# Fitting a nanobody to a TfoX/Sxy regulator

How does a binder hold a surface where small alanines and bulky tryptophans lie among charged side chains? It has to cover the nonpolar parts without stranding the charges away from water. That was the problem posed by the helices and loops of our target, a TfoX/Sxy family transcriptional regulator of competence genes from Pseudomonadota.

The target, possibly one domain of the protein: MSLDTARARALEIAIQLGSLGTITVSRFFGGAALLADGVQFAFVIKGSLYLRVNEESRPAFEALGAAPFSYAGRSKSVTVASYYEAPAEIVDDADELRNWAARSRQAALAALTRKPRPKRQRWG

The starting nanobody: QLQLVESGGGLVQAGGSMRLSCAASRNIRFLVMGWHRQAPGKQRELVAKIFGTRPDYADSVKGRFTISRDNTKNTVYLQMNSLKVEDTAVYYCAARRPFMTEEYWGQGTQVTVSS

Here is the predicted structure of the unmutated complex.
């Protein structure tokens, strides 16, 4: 079953991400979500990991050629601009996975509070 | 640890060209790679940076300098054309992870542009 496969993959990833806090896995939209201390920052659908982004982090994913999650709606595709596919090379490298997932957790937390964009952005 | 080694500097006439290389000891695909320079008596300044396929340049070098990377060789390049005397500086390679402040630096290579 694809849901069992998505859950298994998410649990495997969660083991690698214990340094970010208490990582839990739950059902999500035809796949499995990953939550850090109860805040969703990622999900797995059809074997791909999607990581939460915001205005500050999205350009880095785009610079790597990553695409946002999308699915077929009733009459047209729907794009979920807040989640981008992590390149396989990131997912397969434990240090990179932890680094990018930590940023996604920060983006997910920022979305809860709607904070003003900092003037000190390093990427301009 | 990440080690960066610059090469390709030297003496060149104004209007000339020079290519700098920066060899990294590890995979650079997911790093922001950059070139900085420091002229005598001045602060170190960013010249160019690249992440993924997206370069960015200081205004003073736009149209004259090109940053590029070869991920299979873990190497970043700075092609410098139409060189001016004010481009004279020590050029440093730098690397960092996106969203992080810690930077790794090479020891620098001297570029001297003579009139």
């Amino acid at each position: 079953m694809s849901l069992d496969t998505a859950r298994a993959r998410a649990l495997e990833i969660a083991i690698q991400l214990g340094s970010l806090g208490t990582i839990t896995v739950s059902r999500f939209f035809g796949g499995a979500a990953l939550l850090a201390d109860g805040v969703q920052f990622a999900f797995v659908i059809k074997g791909s990991l999607y990581l939460r982004v915001n205005e500050e982090s999205r350009p880095a994913f785009e610079a790597l050629g990553a695409a946002p999650f999308s699915y077929a709606g009733r009459s047209k595709s729907v794009t979920v601009a807040s989640y981008y596919e992590a390149p396989a090379e990131i997912v397969d490298d434990a240090d990179e996975l932890r680094n990018w997932a930590a940023r996604s957790r920060q983006a997910a937390l920022a979305a809860l509070t709607r904070k003003p964009r900092p003037k000190r952005q390093r990427w301009g | 640890q990440l080690q960066l080694v610059e090469s390709g500097g030297g003496l060149v006439q104004a209007g000339g060209s020079m290519r700098l290389s920066c060899a990294a000891s590890r995979n650079i695909r997911f790093l922001v790679m950059g070139w900085h320079r420091q002229a005598p008596g001045k602060q170190r300044e960013l010249v160019a940076k690249i992440f993924g396929t997206r370069p960015d340049y200081a205004d003073s070098v736009k149209g004259r300098f090109t940053i590029s990377r070869d991920n299979t060789k873990n190497t970043v390049y700075l092609q410098m054309n139409s060189l001016k005397v004010e481009d004279t500086a020590v050029y440093y390679c730098a690397a960092r992870r996106p969203f992080m402040t810690e930077e790794y630096w090479g020891q620098g290579t001297q570029v001297t542009v003579s009139s």

Every structure and outcome here was computed rather than measured. Numbering runs sequentially along each chain, without an antibody scheme.

At the start, the binder's CDR1 lay by target E89 and I90, its CDR2 by target A63, and its CDR3 by target W100. Each step edited the running best, and edits were carried forward only if the prediction improved.

## Step 1: R29S and R54K

Of the two, the running best and the R29S/R54K variant, the better predicted binder was the running best. In CDR1, R29 had rested against target E89, whereas serine only grazed target L64. In CDR2, lysine lost arginine's contact with target A63, and the backbone hydrogen bond from binder T53 to that alanine went too. Either edit could have been responsible.

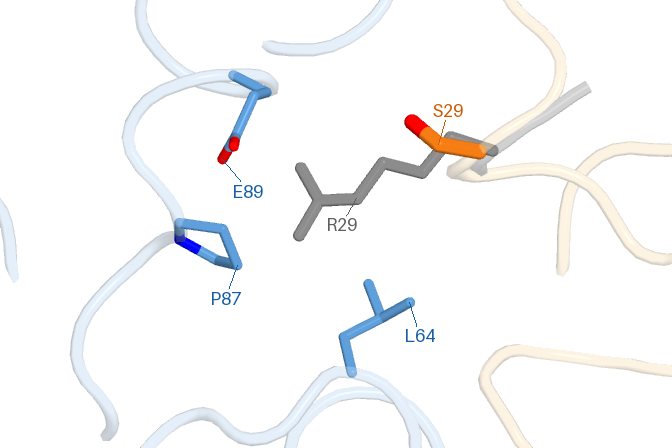
R29S beside target L64, P87 and E89, with the old side chain gray, the new one orange and target residues blue. Dashes in these pictures mark polar contacts in a single prediction; the description keeps to bonds found in a majority of the models.

## Step 2: F51W and R97H

Note that F51W with R97H weakened predicted affinity. In CDR2, F51 had touched target A60, A63, L64, W100 and W123; tryptophan kept only the alanines and added target P59. In CDR3, histidine reached target W100 but reduced the salt bridge with target E96 to a hydrogen bond. The whole binder shifted, perhaps to accommodate the larger ring.

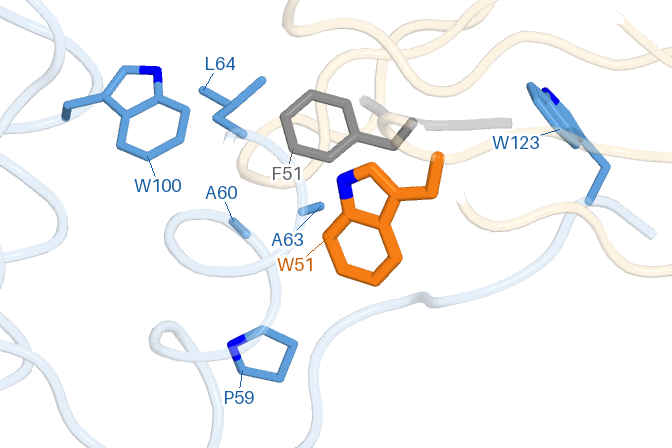
F51W with target P59, A60, A63, L64, W100 and W123.

## Step 3: V32W and G52I

With V32W and G52I, modelled binding weakened. V32 in CDR1 had leaned on target W123, and G52 in CDR2 had skimmed target A63 and L64. The variant could not be placed reliably, so crowding by the larger side chains was only a guess.

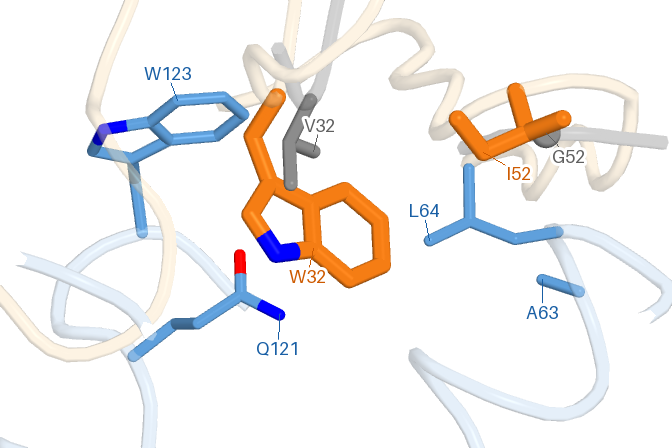
V32W and G52I near target A63, L64, Q121 and W123.

## Step 4: F51V and T101E

The F51V/T101E variant's predicted grip was far looser than before, and no dependable arrangement emerged. T101 in CDR3 had lacked a lasting contact, while F51 had spanned a broad nonpolar patch. Valine was plausibly too small for that job, though the new charge may also have mattered.

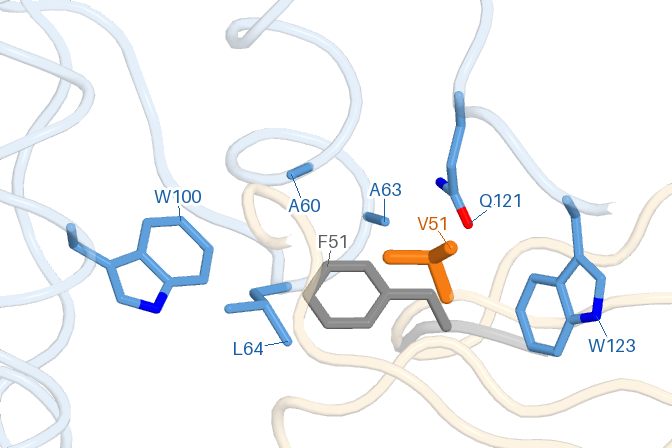
F51V facing target A60, A63, L64, W100 and W123.

## Step 5: M33I and M100L

Between the running best and the M33I/M100L variant, the prediction favored the variant, and both edits were kept. Position 33 in CDR1 made no stable contact before or after. In CDR3, leucine settled against target N99, which methionine had only brushed. Binder R97 gained a hydrogen bond to the backbone of target D95, and the backbone of binder P98 gained one to target N99, suggesting a better seated loop.

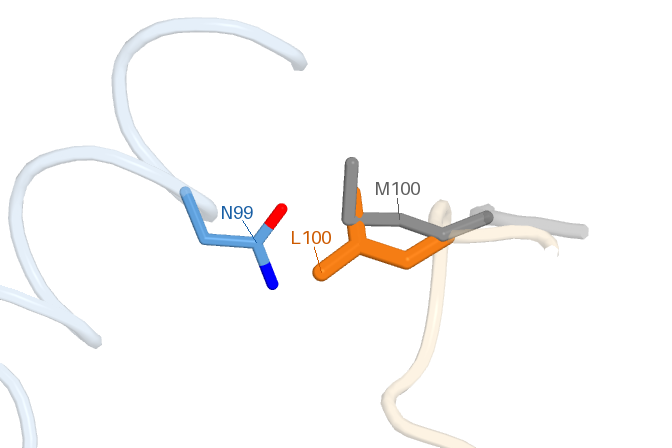
M100L next to target N99.

## Step 6: F99S

F99S greatly weakened predicted affinity. This CDR3 phenylalanine had nestled among target S57, A60, W100 and R103, and with serine the binder found no convincing position. Here we had a single edit, so the loss could be assigned: most likely the ring buried surface that a small polar group could not.

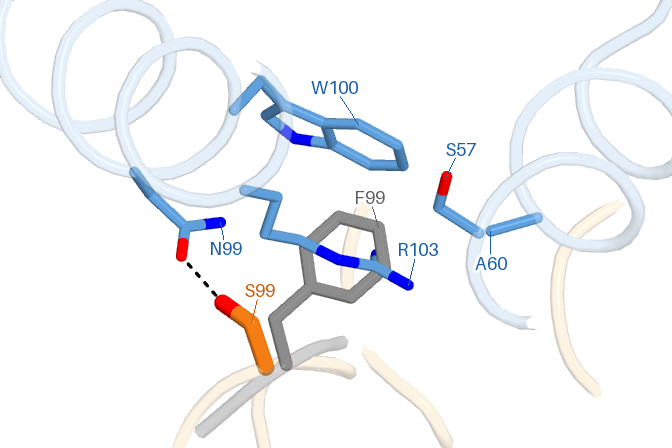
F99S among target S57, A60, W100 and R103.

## Step 7: P98S and F99D

With P98S and F99D, computed binding fell sharply. In CDR3, P98 had touched target W100 while its backbone bonded to target N99. The new complex was too uncertain to interpret, but the phenylalanine ring was gone again, and burying aspartate in its place would probably have been costly.

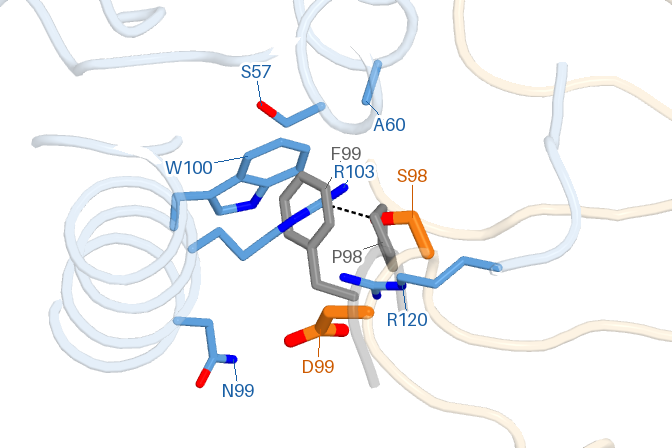
P98S and F99D near target S57, A60, N99, W100 and R103.

## Step 8: R54N

The R54N variant's expected grip was about as tight as before, so arginine stayed. In the running best, this CDR2 residue touched target A63 and formed a salt bridge with target E62. Asparagine kept only the alanine contact. The bridge seemed worth little, as is common where water competes for the charges.

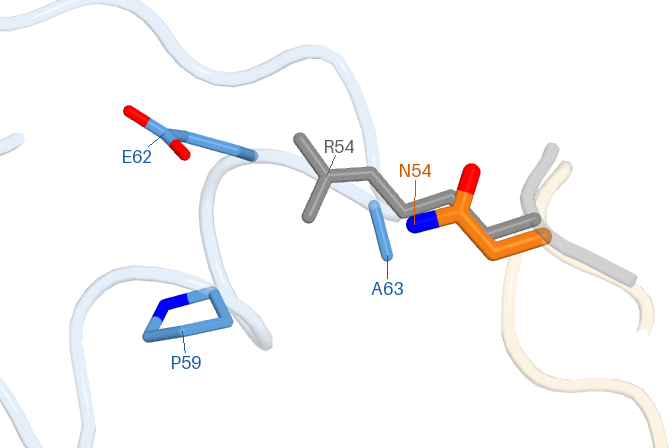
R54N beside target P59, E62 and A63.

## Step 9: P98T and F99N

Set against the P98T/F99N variant, the running best was by far the better predicted binder. Both new CDR3 residues engaged only target R103, threonine through a hydrogen bond and asparagine through packing. Neither held target W100, and the polar replacements apparently could not repay that lost burial.

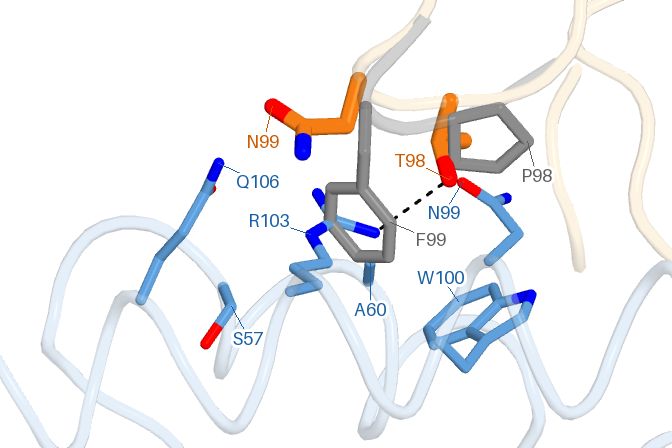
P98T and F99N with target S57, A60, N99, W100 and R103.

## Step 10: K49S and P98Y

K49S with P98Y improved predicted affinity, and the pair joined the running best. In CDR3, tyrosine preserved proline's contacts and extended to target A60. In CDR2, serine met target W123, where lysine had had no regular partner. Binder L46 also reached that tryptophan, while binder R96 bonded to its backbone and touched target Q121. The gain could have come from either patch, or both.

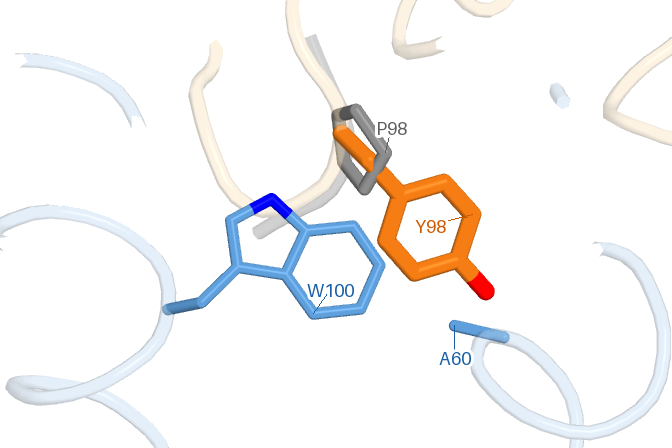
P98Y alongside target A60 and W100.

## Step 11: R29A and F99W

With R29A and F99W, modelled binding weakened. Alanine gave up the salt bridge that binder R29 now made with target E89. Tryptophan kept the partners of binder F99 and added target A60 and N99, but binder L100 slipped off target N99, and binder S49 off target W123. Wider contact at one position evidently did not offset the losses elsewhere.

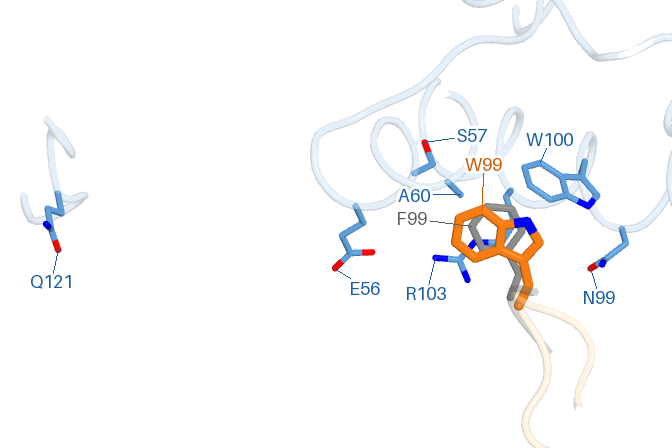
F99W among target S57, A60, N99, W100 and R103.

## Step 12: L100Y

The L100Y variant's predicted hold was looser than before. In CDR3, leucine's packing against target N99 gave way to a hydrogen bond, and binder R96 parted from target Q121. A snug aliphatic fit may have been worth more than a bond that water could equally supply.

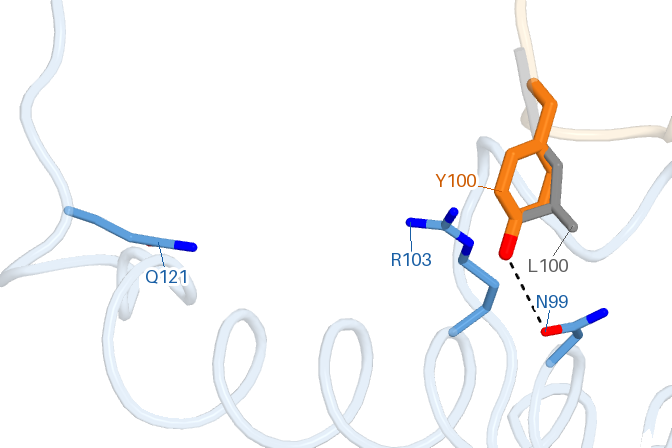
L100Y near target N99, R103 and Q121.

## Step 13: E103Y

Of the running best and the E103Y variant, the running best was computed to bind better. This CDR3 glutamate had formed a salt bridge with target R122, and had both touched and hydrogen bonded to target W123. Tyrosine made no lasting contact, and binder V32, H36 and L46 all lost that tryptophan. The glutamate probably helped pin the target's tail against the nanobody.

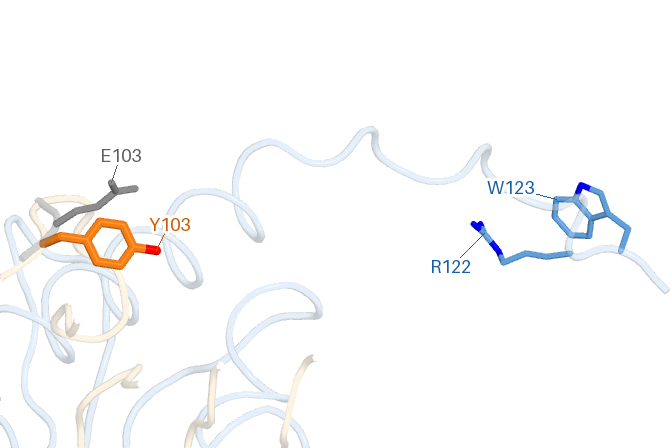
E103Y beside target R122 and W123.

## Step 14: G34L and R96K

Notice that G34L with R96K lowered predicted affinity. G34 in CDR1 had lain just within reach of target W123, while R96 in CDR3 had held target Q121 and W123. Neither replacement engaged the target, and binder V32, H36 and L46 again lost the tryptophan. Leucine may have filled its space, or lysine may have been a poor substitute for arginine's flat, hydrogen bonding head.

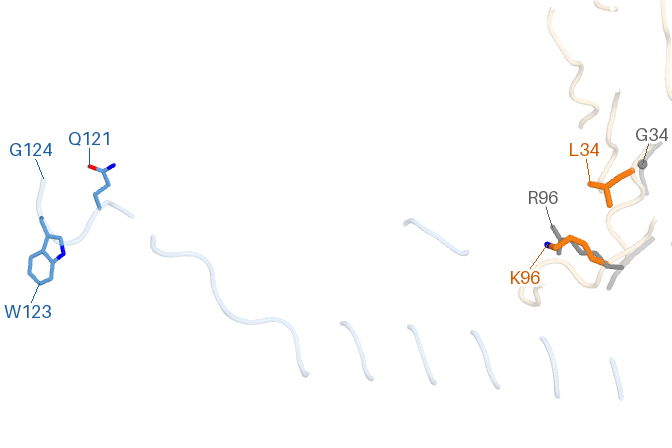
G34L and R96K with target Q121, W123 and G124.

## Step 15: F30Q

With F30Q, expected binding weakened. The CDR1 ring had sat among target L64, E89, I90 and E96, and glutamine retained only the last two. Binder R29 and R97 gained some packing, while binder S49 lost target W123. Despite the surrounding acids, this spot appeared to prefer a nonpolar occupant.

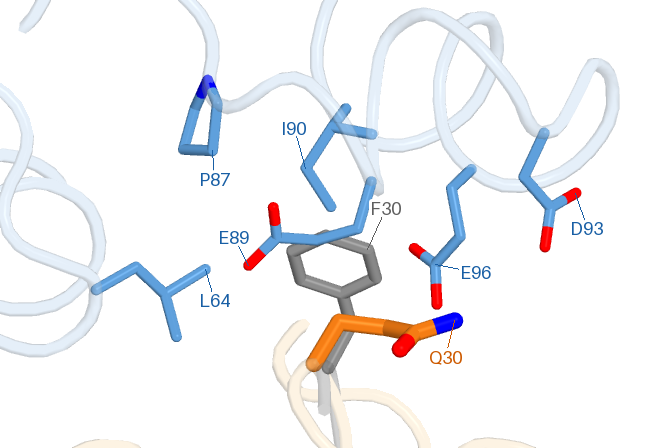
F30Q among target L64, E89, I90 and E96.

## Step 16: R29L and G34A

The R29L/G34A variant's modelled grip was essentially unchanged, and neither CDR1 edit was kept. Leucine traded the salt bridge with target E89 for packing on the same residue. Alanine made fuller contact with target W123 as binder S49 lost it. These exchanges may simply have balanced.

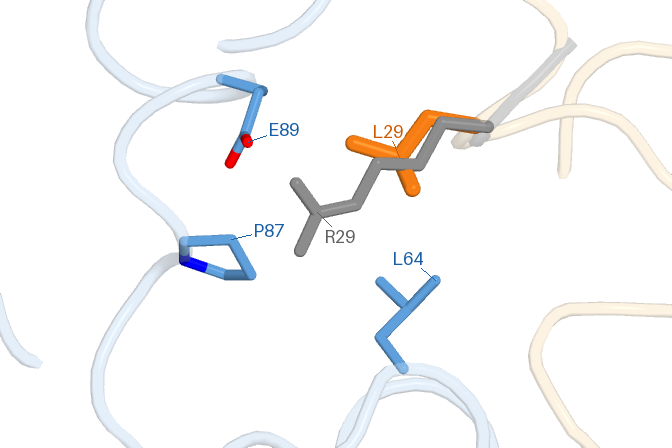
R29L beside target L64, P87 and E89.

## Step 17: F30L

Between the running best and the F30L variant, the better predicted binder was the variant, which took its place. In CDR1, leucine retained target L64, E89, I90 and E96, and neighboring binder R29 added packing against target E89. Perhaps a smaller side chain that remained nonpolar let the loop sit more comfortably.

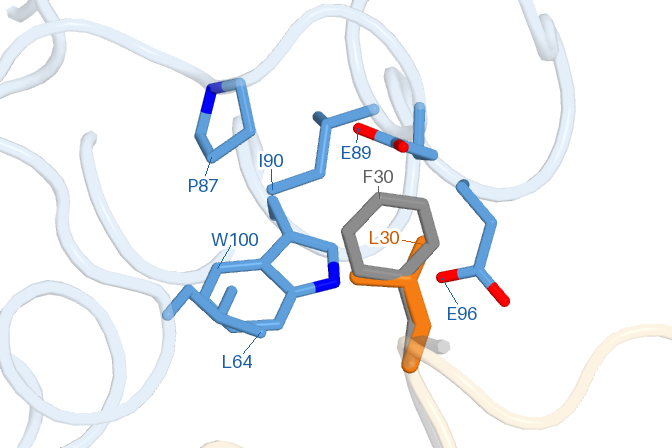
F30L among target L64, E89, I90 and E96.

## Step 18: F51Y and A94I

F51Y with A94I reduced predicted affinity. In CDR2, tyrosine gained a hydrogen bond to the backbone of target A60 but lost target W100. In CDR3, isoleucine forfeited alanine's contact with target W123, and binder V32, H36 and R96 stopped packing there too. With both tryptophans affected, neither edit could take the blame alone.

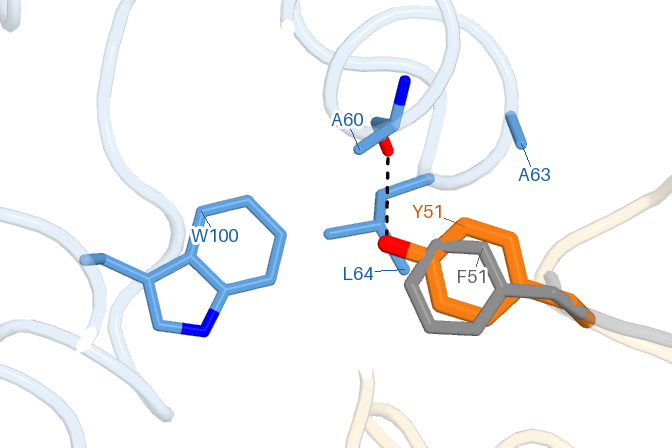
F51Y facing target A60, A63, L64 and W100.

## Step 19: I33V and F51W

With I33V and F51W, computed binding weakened. Either residue at CDR1 position 33 merely grazed target W123. In CDR2, tryptophan bonded to the backbone of target A60 and kept most of phenylalanine's partners, but lost target A63. As in step 2, the larger ring may have fitted less well, though it was never tried alone.

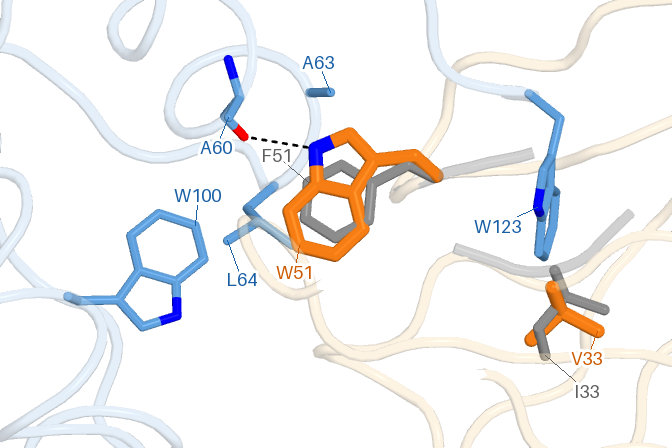
I33V and F51W with target A60, A63, L64, W100 and W123.

## The overall best design

The best design came from step 17. It carried F30L, M33I, K49S, P98Y and M100L, and was predicted to bind far better than the start, with a confidently modelled interface.

Its sequence: QLQLVESGGGLVQAGGSMRLSCAASRNIRLLVIGWHRQAPGKQRELVASIFGTRPDYADSVKGRFTISRDNTKNTVYLQMNSLKVEDTAVYYCAARRYFLTEEYWGQGTQVTVSS

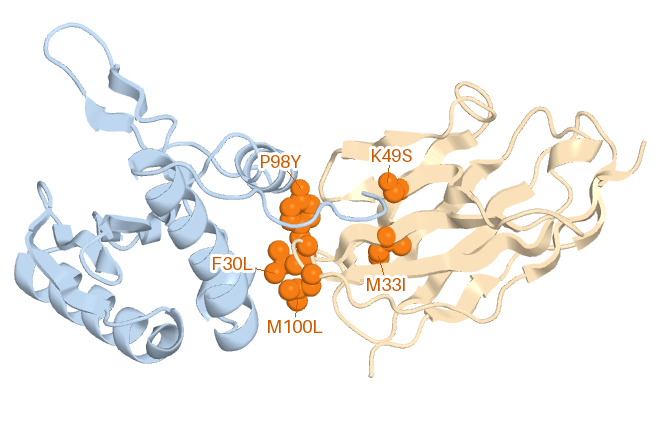
The whole final complex, with the target pale blue, the binder pale orange and side chains that differ from the start as orange spheres.

## What this target wanted

So what did the predictions favor? Over target A60 and W100, they favored an aromatic cluster of binder F51, Y98 and F99. The case for F99 was clearest, since every variant with a small polar residue there fared far worse. Every replacement of F51 also lost, and Y98 won, but always alongside another edit. Leucine suited binder position 30, against target L64 and I90, and binder position 100, against target N99.

Around target W123, the predictions favored a cradle of binder V32, H36, L46, S49 and A94, with binder R96 and E103 supplying the polar bonds. At the rim, binder R97 paired with target D95 and E96, while the salt bridges from binder positions 29 and 54 looked more negotiable.

The predictions argued against making the nonpolar anchors polar, and against giving up packing for a hydrogen bond. More tentatively, they favored keeping binder positions 32, 34, 52 and 94 free of added bulk, leaving room for the target's helix and the tryptophan on its tail.